Reading the interface of a minibinder against a CULT domain protein

The target is a CULT domain-containing protein from Desulfobacterales, possibly a single domain of it: MTDAPVTALLLKTKPEGPDSHPQSETVEQEIEAESWYICRNCRQKLTQPSHRTAIQGSHIHTFANPSGIVFEIACFNYAQGYSFLGPPSTEFAWFAGHSWRIVICAACLMHVGWLFTSRNGTVFFGLITDRLSIST

The starting binder has 71 residues: QRRRVFEAPDTIPRTPEEFYEYLLEAKRLNDREEERPPRFRFQWDGTPFEASLEELEEMIEMFDRKFGRRQ

Here is the predicted structure of the unmutated complex.
């Protein structure tokens, strides 16, 4: 009955096959480590794919602010090349139990996202995806 | 209900230059009226936040370094 679990068949076929990464592990393994998410306006280096993190089960979130402007953000546990704008706030918070603080590109001052801080001090960055580019 | 929020242009500032002009306008209005009790309420990309006069001046200094007329 369980002689051939469908799971075992699926694992055999190629559980990771679509990711083309396997055939490139010989030479291109370092490409992902060299990629950067950069400011789309000025190319300031802000973070890297290796810093992606999942918050509440997703690294991508879509929210509307009080003015009805919709943001798609990607979550990272580290960022650089930014400055804060204004003080931390808990008004209209998207993530329960977190304060937020606006982060802007340190070079061109474009609004690129927020730093979110939990009550126990853990932090993550939500960066606005359409204000980032990936540089290879 | 009192002027705890300064009057801003109808447009929501979306670029650093627009926000810089927005800050400068807020500062000019504040300098004419001795509004002391409320903080400034700003918005950028429609994200509202409050700041003190000191924080407004800090933000203006930051943007002056990028967009100021002198080097």
């Amino acid at each position: 009955m369980t002689d051939a679990p469908v799971t075992a068949l699926l694992l055999k076929t190629k559980p990771e096959g679509p990711d083309s990464h396997p055939q490139s592990e010989t030479v291109e393994q370092e490409i992902e480590a060299e990629s950067w998410y950069i400011c789309r306006n000025c190319r300031q280096k802000l973070t890297q794919p290796s810093h992606r993190t999942a918050i509440q089960g997703s690294h991508i979130h879509t929210f509307a602010n009080p003015s009805g402007i919709v943001f798609e953000i990607a979550c990272f546990n580290y960022a650089q090349g930014y400055s804060f704008l204004g003080p931390p706030s808990t008004e209209f918070a998207w993530f329960a139990g977190h304060s937020w603080r606006i982060v802007i590109c340190a070079a061109c001052l474009m609004h690129v996202g927020w730093l979110f801080t939990s009550r126990n001090g853990t932090v993550f960055f939500g960066l606005i995806t359409d204000r980032l580019s990936i540089s290879t | 209900q009192r002027r705890r929020v300064f009057e801003a242009p109808d447009t929501i500032p979306r670029t650093p230059e627009e926000f810089y002009e927005y800050l400068l306008e807020a500062k000019r209005l504040n300098d004419r009226e001795e509004e002391r009790p409320p903080r400034f309420r700003f918005q950028w990309d429609g994200t509202p936040f409050e700041a003190s006069l000191e924080e407004l001046e800090e933000m203006i200094e930051m943007f002056d370094r990028k967009f100021g007329r002198r080097q």

The site combines hydrophobic target residues, including L85, W100, I102, I104 and L109, with polar ones such as N65, E91, H111 and R131. The binder meets it with two helices and two strands, the strands joined by a loop at D45 and G46. All structures and binding effects here are computed, not measured. Every edit is to the binder, and the starting design is the first running best.

Trial 1 makes P16->Y, D45->L and E55->D, and predicted affinity decreases sharply. Leucine gives up the aspartate's salt bridge to target R131, hydrogen bond to H111 and contact with F71. The other two positions keep their partners, and Y16 adds a hydrogen bond to the target's H111 backbone. The losses at 45 may matter, but no edit is isolated.

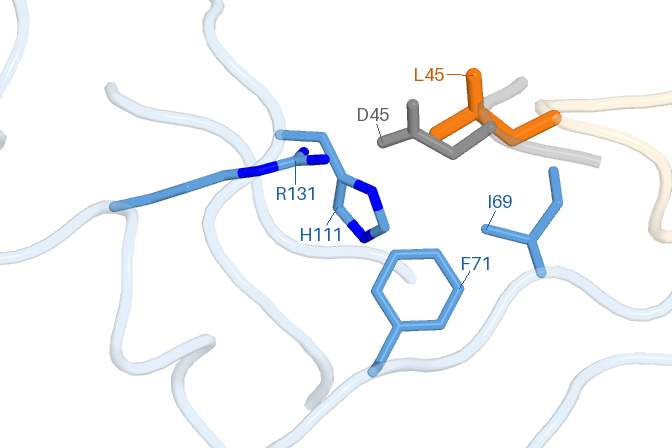
D45->L, with the old side chain gray, the new one orange, and target I69, F71, H111 and R131 blue. Throughout, dashed lines are the polar contacts of just the one model drawn; only those that persist from model to model count as bonds in the text.

Trial 2, T47->N, leaves computed binding about level. On the second strand, asparagine still lies against target W100 and also reaches W114. That gain may be offset as binder W44 loses target I104 and binder G46 loses its backbone hydrogen bond to S67. The edit is not kept.

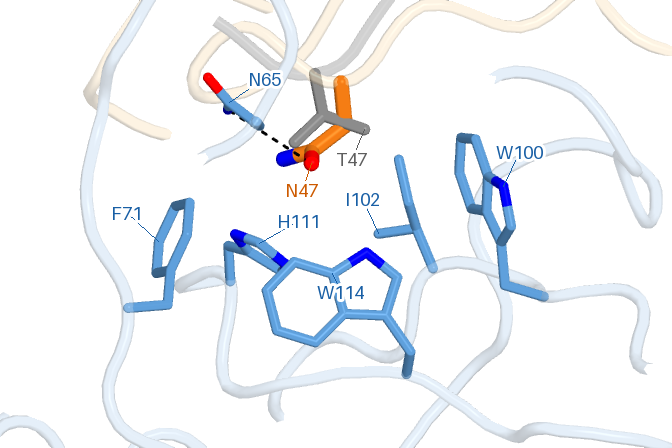
T47->N near target W100, I102 and W114.

Trial 3, W44->Y, scores above the running best. Tyrosine preserves this first-strand position's packing against target L85, I104 and H111 and adds a hydrogen bond to the L109 backbone. A ring tipped with a hydroxyl seems to suit a hydrophobic patch with a polar edge. Y44 is carried forward.

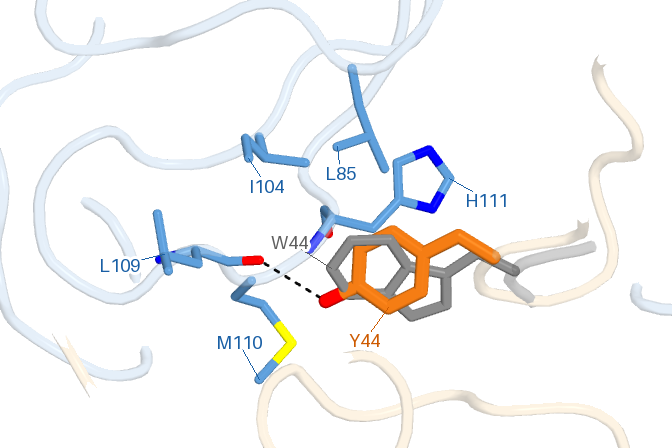
W44->Y among target L85, I104, L109 and H111.

Trial 4 makes Y44->T, and computed binding goes down. Threonine touches target I102 but loses all the tyrosine's contacts. It too has a hydroxyl, but is probably too short to fill the patch or reach the L109 backbone. Y44 stays.

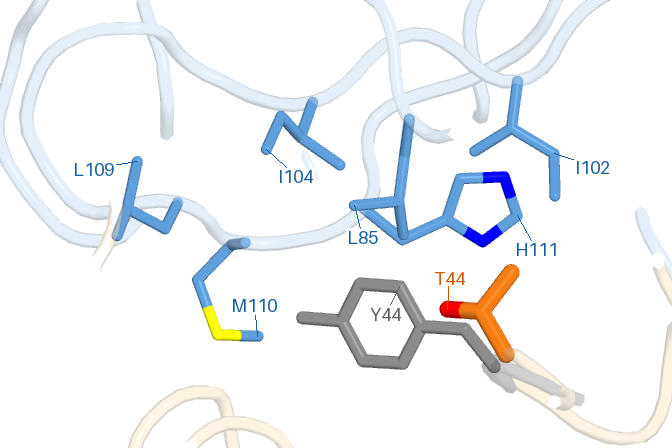
Y44->T with target L85, I102, I104 and L109.

Trial 5 combines R41->H, T47->L and M59->H, and is expected to reduce affinity greatly. The salt bridge from position 41 to target E91 disappears, and L47 leaves target W100 for H111 and W114. A new hydrogen bond from H59 to the target's G86 backbone apparently cannot compensate.

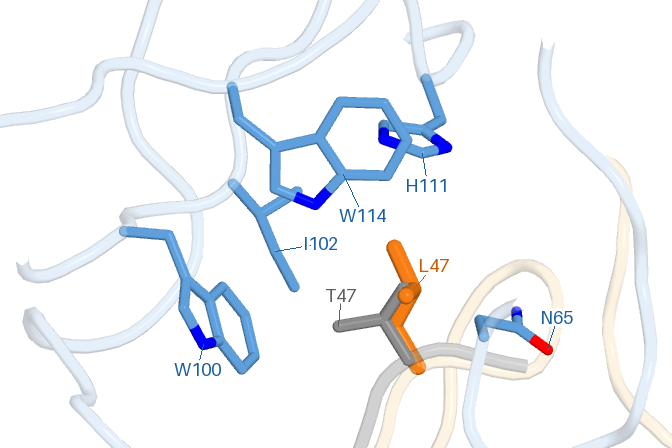
T47->L beside target W100, I102, H111 and W114.

Trial 6, with I12->D, D45->N and F63->L, scores far below the running best. Neutral N45 holds target R131 by a hydrogen bond instead of a salt bridge and loses F71, while the smaller L63 no longer reaches target I104. Either could contribute. Position 12 remains at the fringe.

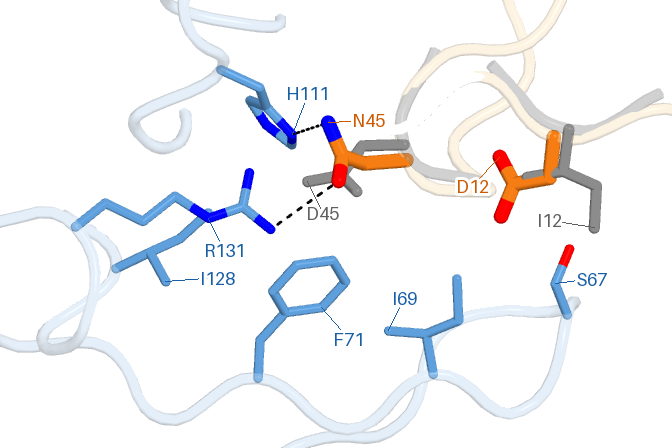
D45->N and I12->D with target I69, F71, H111 and R131.

Trial 7 makes P38->S, and predicted affinity is essentially unchanged. Neither side chain at this loop position makes lasting contact with the target. Proline stays.

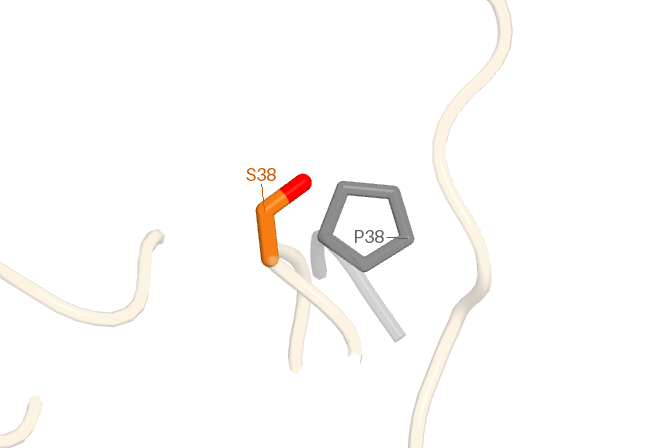
P38->S, with no target residue near enough to draw.

Trial 8 brings F42->V, T47->N and A51->V, and predicted affinity increases. N47 keeps target W100 and I102 and gains both packing and a hydrogen bond with W114, as an amide beside an indole can. V51 grazes target G86 and P87, and V42 has no stable contact. T47->N alone was neutral in the starting design, so the credit belongs to the set, and all three are carried forward.

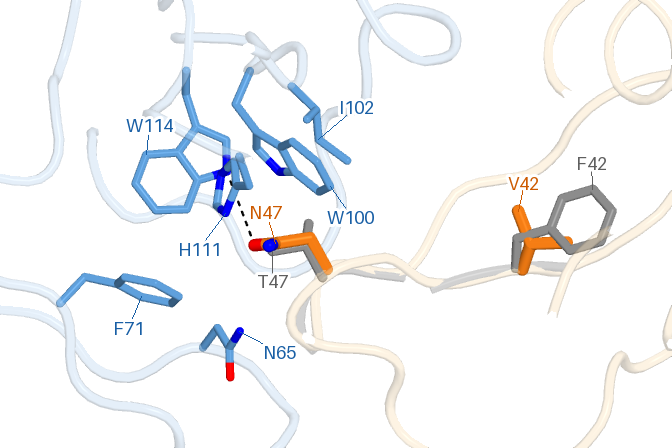
T47->N and F42->V, with target W100, I102 and W114.

Trial 9 makes F19->Y, R41->K and G46->K, and computed binding goes down steeply. The binder shifts: K41 meets target I69 instead of pairing with E91, K46 lies against target I102, and binder Y44 leaves L85 and I104. Y19 still touches target L85. The short loop may need glycine's flexibility, though this trial cannot establish that.

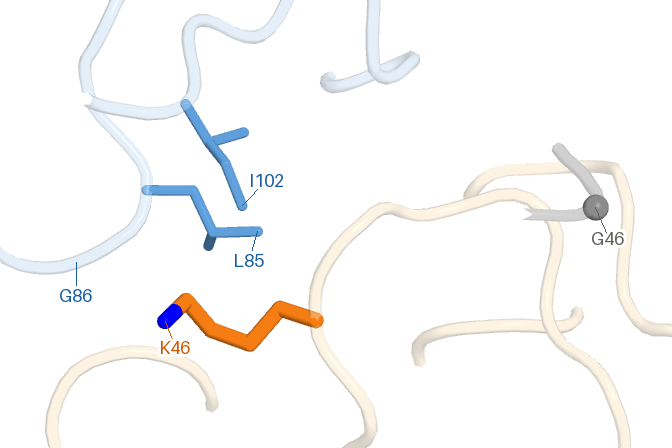
G46->K near target L85, G86 and I102, with the old binder overlaid on the new pose.

Trial 10, D45->W, scores about level with the running best and is not kept. Tryptophan loses the salt bridge to target R131 and the hydrogen bond to H111, but spreads across I69, M110, H111 and R131, keeping the backbone hydrogen bond to N65. Broad packing can apparently stand in for charge here.

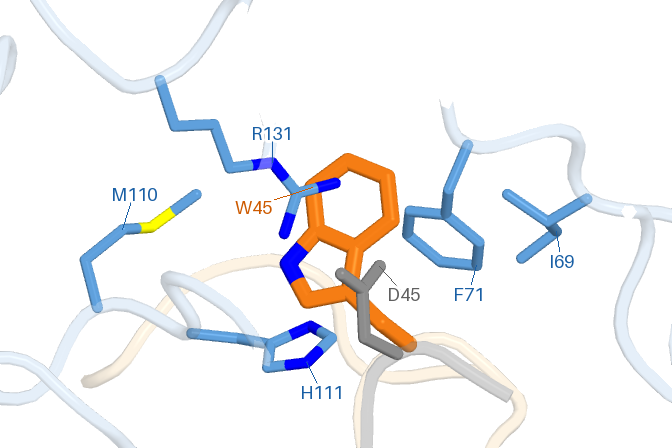
D45->W beside target I69, M110, H111 and R131.

Trial 11 joins I12->P, R14->S and M62->L, and is expected to hurt. Serine removes a positive charge near target R131, seemingly a benefit, but also gives up packing against I69. P12 stays peripheral and L62 still meets target L109, so the lost packing is the clearest suspect.

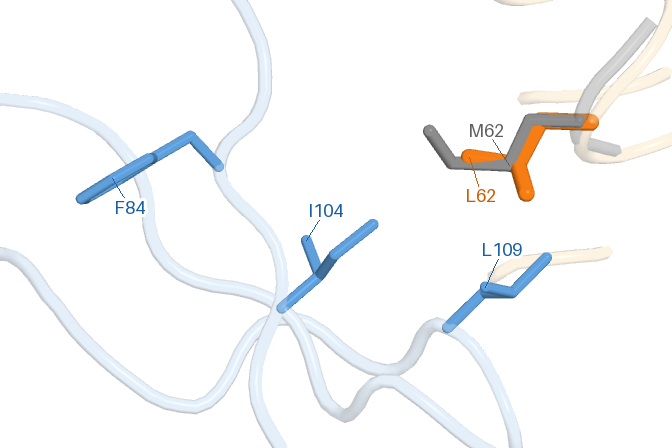
M62->L near target F84, I104 and L109.

Trial 12 makes R14->Y, E50->H and M62->I, and predicted affinity decreases. Y14 retains target I69, I62 retains L109, and H50 only brushes P87 and E91. The contacts do not explain the drop, although this trial and the previous one both replace flexible M62 with a branched residue.

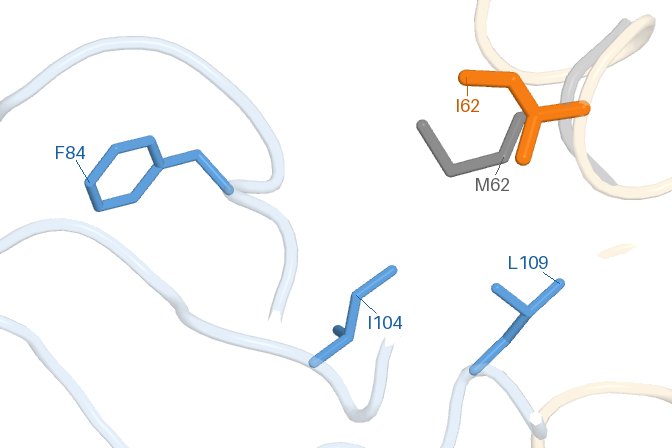
M62->I near target F84, I104 and L109.

Trial 13, with R14->F, P16->I and N47->L, scores far below the running best. Leucine keeps the asparagine's neighbors but cannot hydrogen bond to target W114. I16 loses target M110, while F14 keeps I69. Binder Y44 also loses target I104 and its hydrogen bond to L109, so the damage may be spread across the interface.

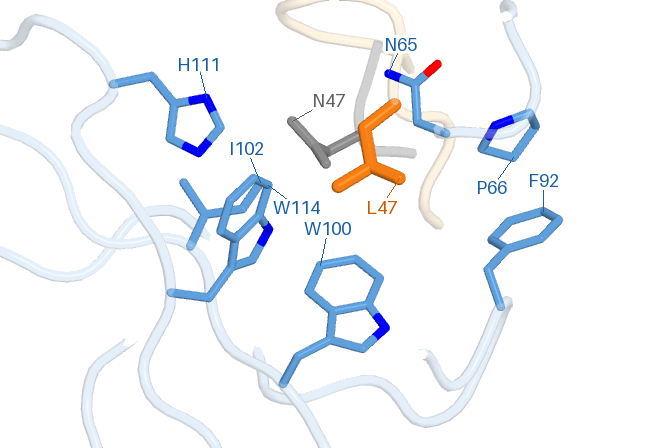
N47->L among target W100, I102 and W114.

Trial 14 makes I12->P, D31->E and E33->R, and computed binding holds steady. P12 only skims target S67, and positions 31 and 33 have no persistent contact, which may be why even a charge reversal is tolerated. None is kept.

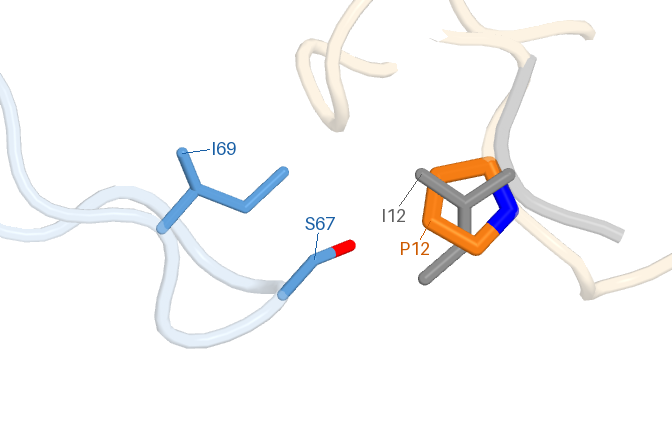
I12->P with target S67 and I69.

Trial 15, K66->R, is expected to make little difference. On the second helix, arginine keeps target L109 and adds C108. The two long, positive side chains appear interchangeable, and lysine stays.

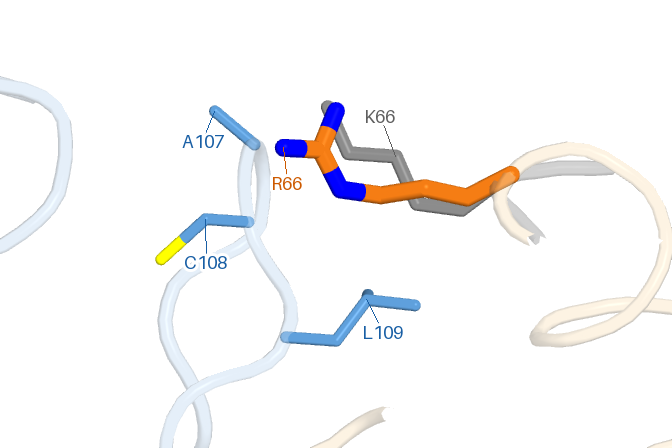
K66->R beside target A107, C108 and L109.

Trial 16 combines R14->K, L29->E and P37->A, leaving predicted affinity about the same. Lysine keeps the positive charge but touches target I69 and M110 only lightly, suggesting that close packing on I69 is not essential. The other two positions make no regular contact. The running best stands.

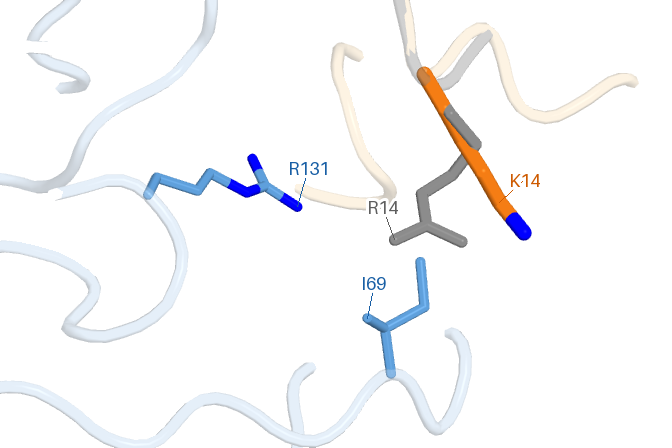
R14->K with target I69 and R131.

Trial 17 makes P16->K, P48->K and F67->M, and computed binding goes down. K48 abandons target P66 and F92, whose rings offer proline a compact nonpolar fit. K16 trades target M110 for C108, and M67 loses a faint contact with C108 and L109. Losing either proline is a plausible cause.

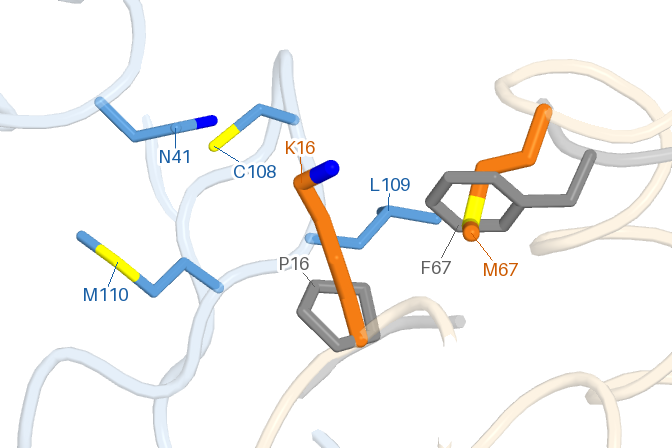
P16->K and F67->M near target C108, L109 and M110.

Trial 18, with P16->Y, D45->P and P48->A, is expected to reduce affinity greatly. The binder cannot be placed reliably, so there are no new contacts to read. All three original residues touch the target, and proline at 45 might also strain the loop.

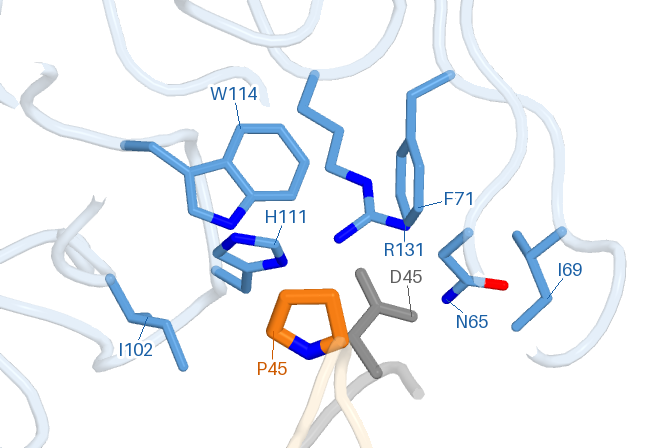
D45->P with target N65, F71, H111 and R131.

Trial 19 makes I12->V, P16->M and P48->I, and predicted affinity decreases sharply. M16 retains target L109 and M110, but I48 loses P66 and F92, and V12 loses a marginal contact. Binder D45 also drops its backbone hydrogen bond to target N65, hinting that the prolines help position the binder as well as pack.

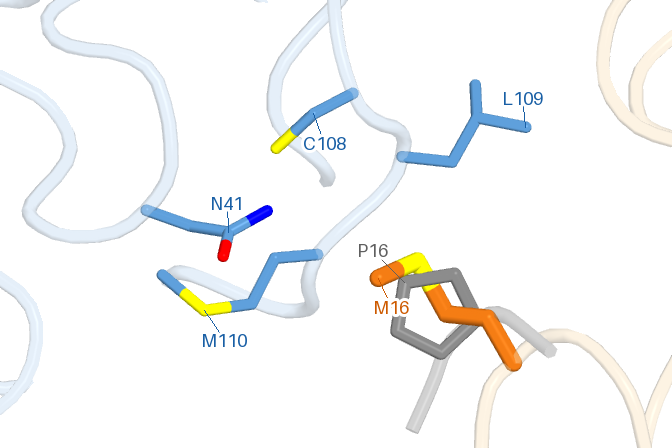
P16->M near target C108, L109 and M110.

The overall best comes from trial 8 and carries F42->V, W44->Y, T47->N and A51->V. It scores far above the start, with a confidently predicted interface: QRRRVFEAPDTIPRTPEEFYEYLLEAKRLNDREEERPPRFRVQYDGNPFEVSLEELEEMIEMFDRKFGRRQ

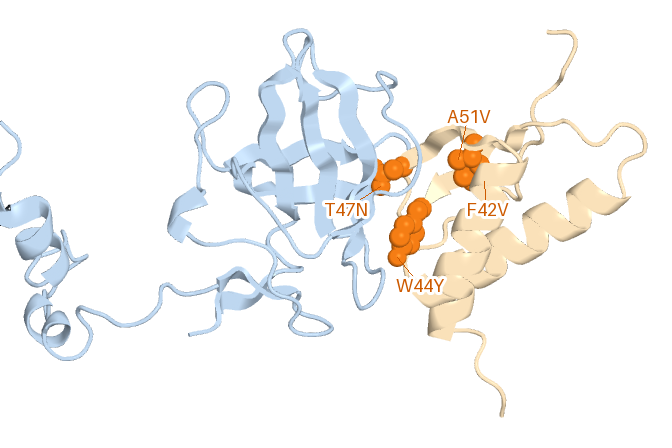
The final complex, with the target pale blue, the binder pale orange, and side chains that differ from the start as orange spheres.

The predictions favor an interface centered on binder positions 44 to 49. Tyrosine at 44 is the one isolated gain, covering target L85, I104 and H111 while hydrogen bonding to the L109 backbone. Position 45 accepts aspartate, which pairs with target R131, or tryptophan, which packs broadly. Asparagine at 47, bonded to target W114, is favored in company with V42 and V51. Binder P48 fits against target P66 and F92. Around this center, binder P16, F19, F49, M59, M62 and F63 supply nonpolar cover for the surface around target L85 and L109, and binder R41 pairs with target E91.

The predictions argue against shortening 44 to threonine. Less certainly, since the edits come in groups, they disfavor leucine, asparagine or proline at 45, lysine at 46, leucine at 47, branched residues at 62, and replacing P16, R41 or P48. Edits confined to binder positions with little or no target contact leave predicted affinity about where it is.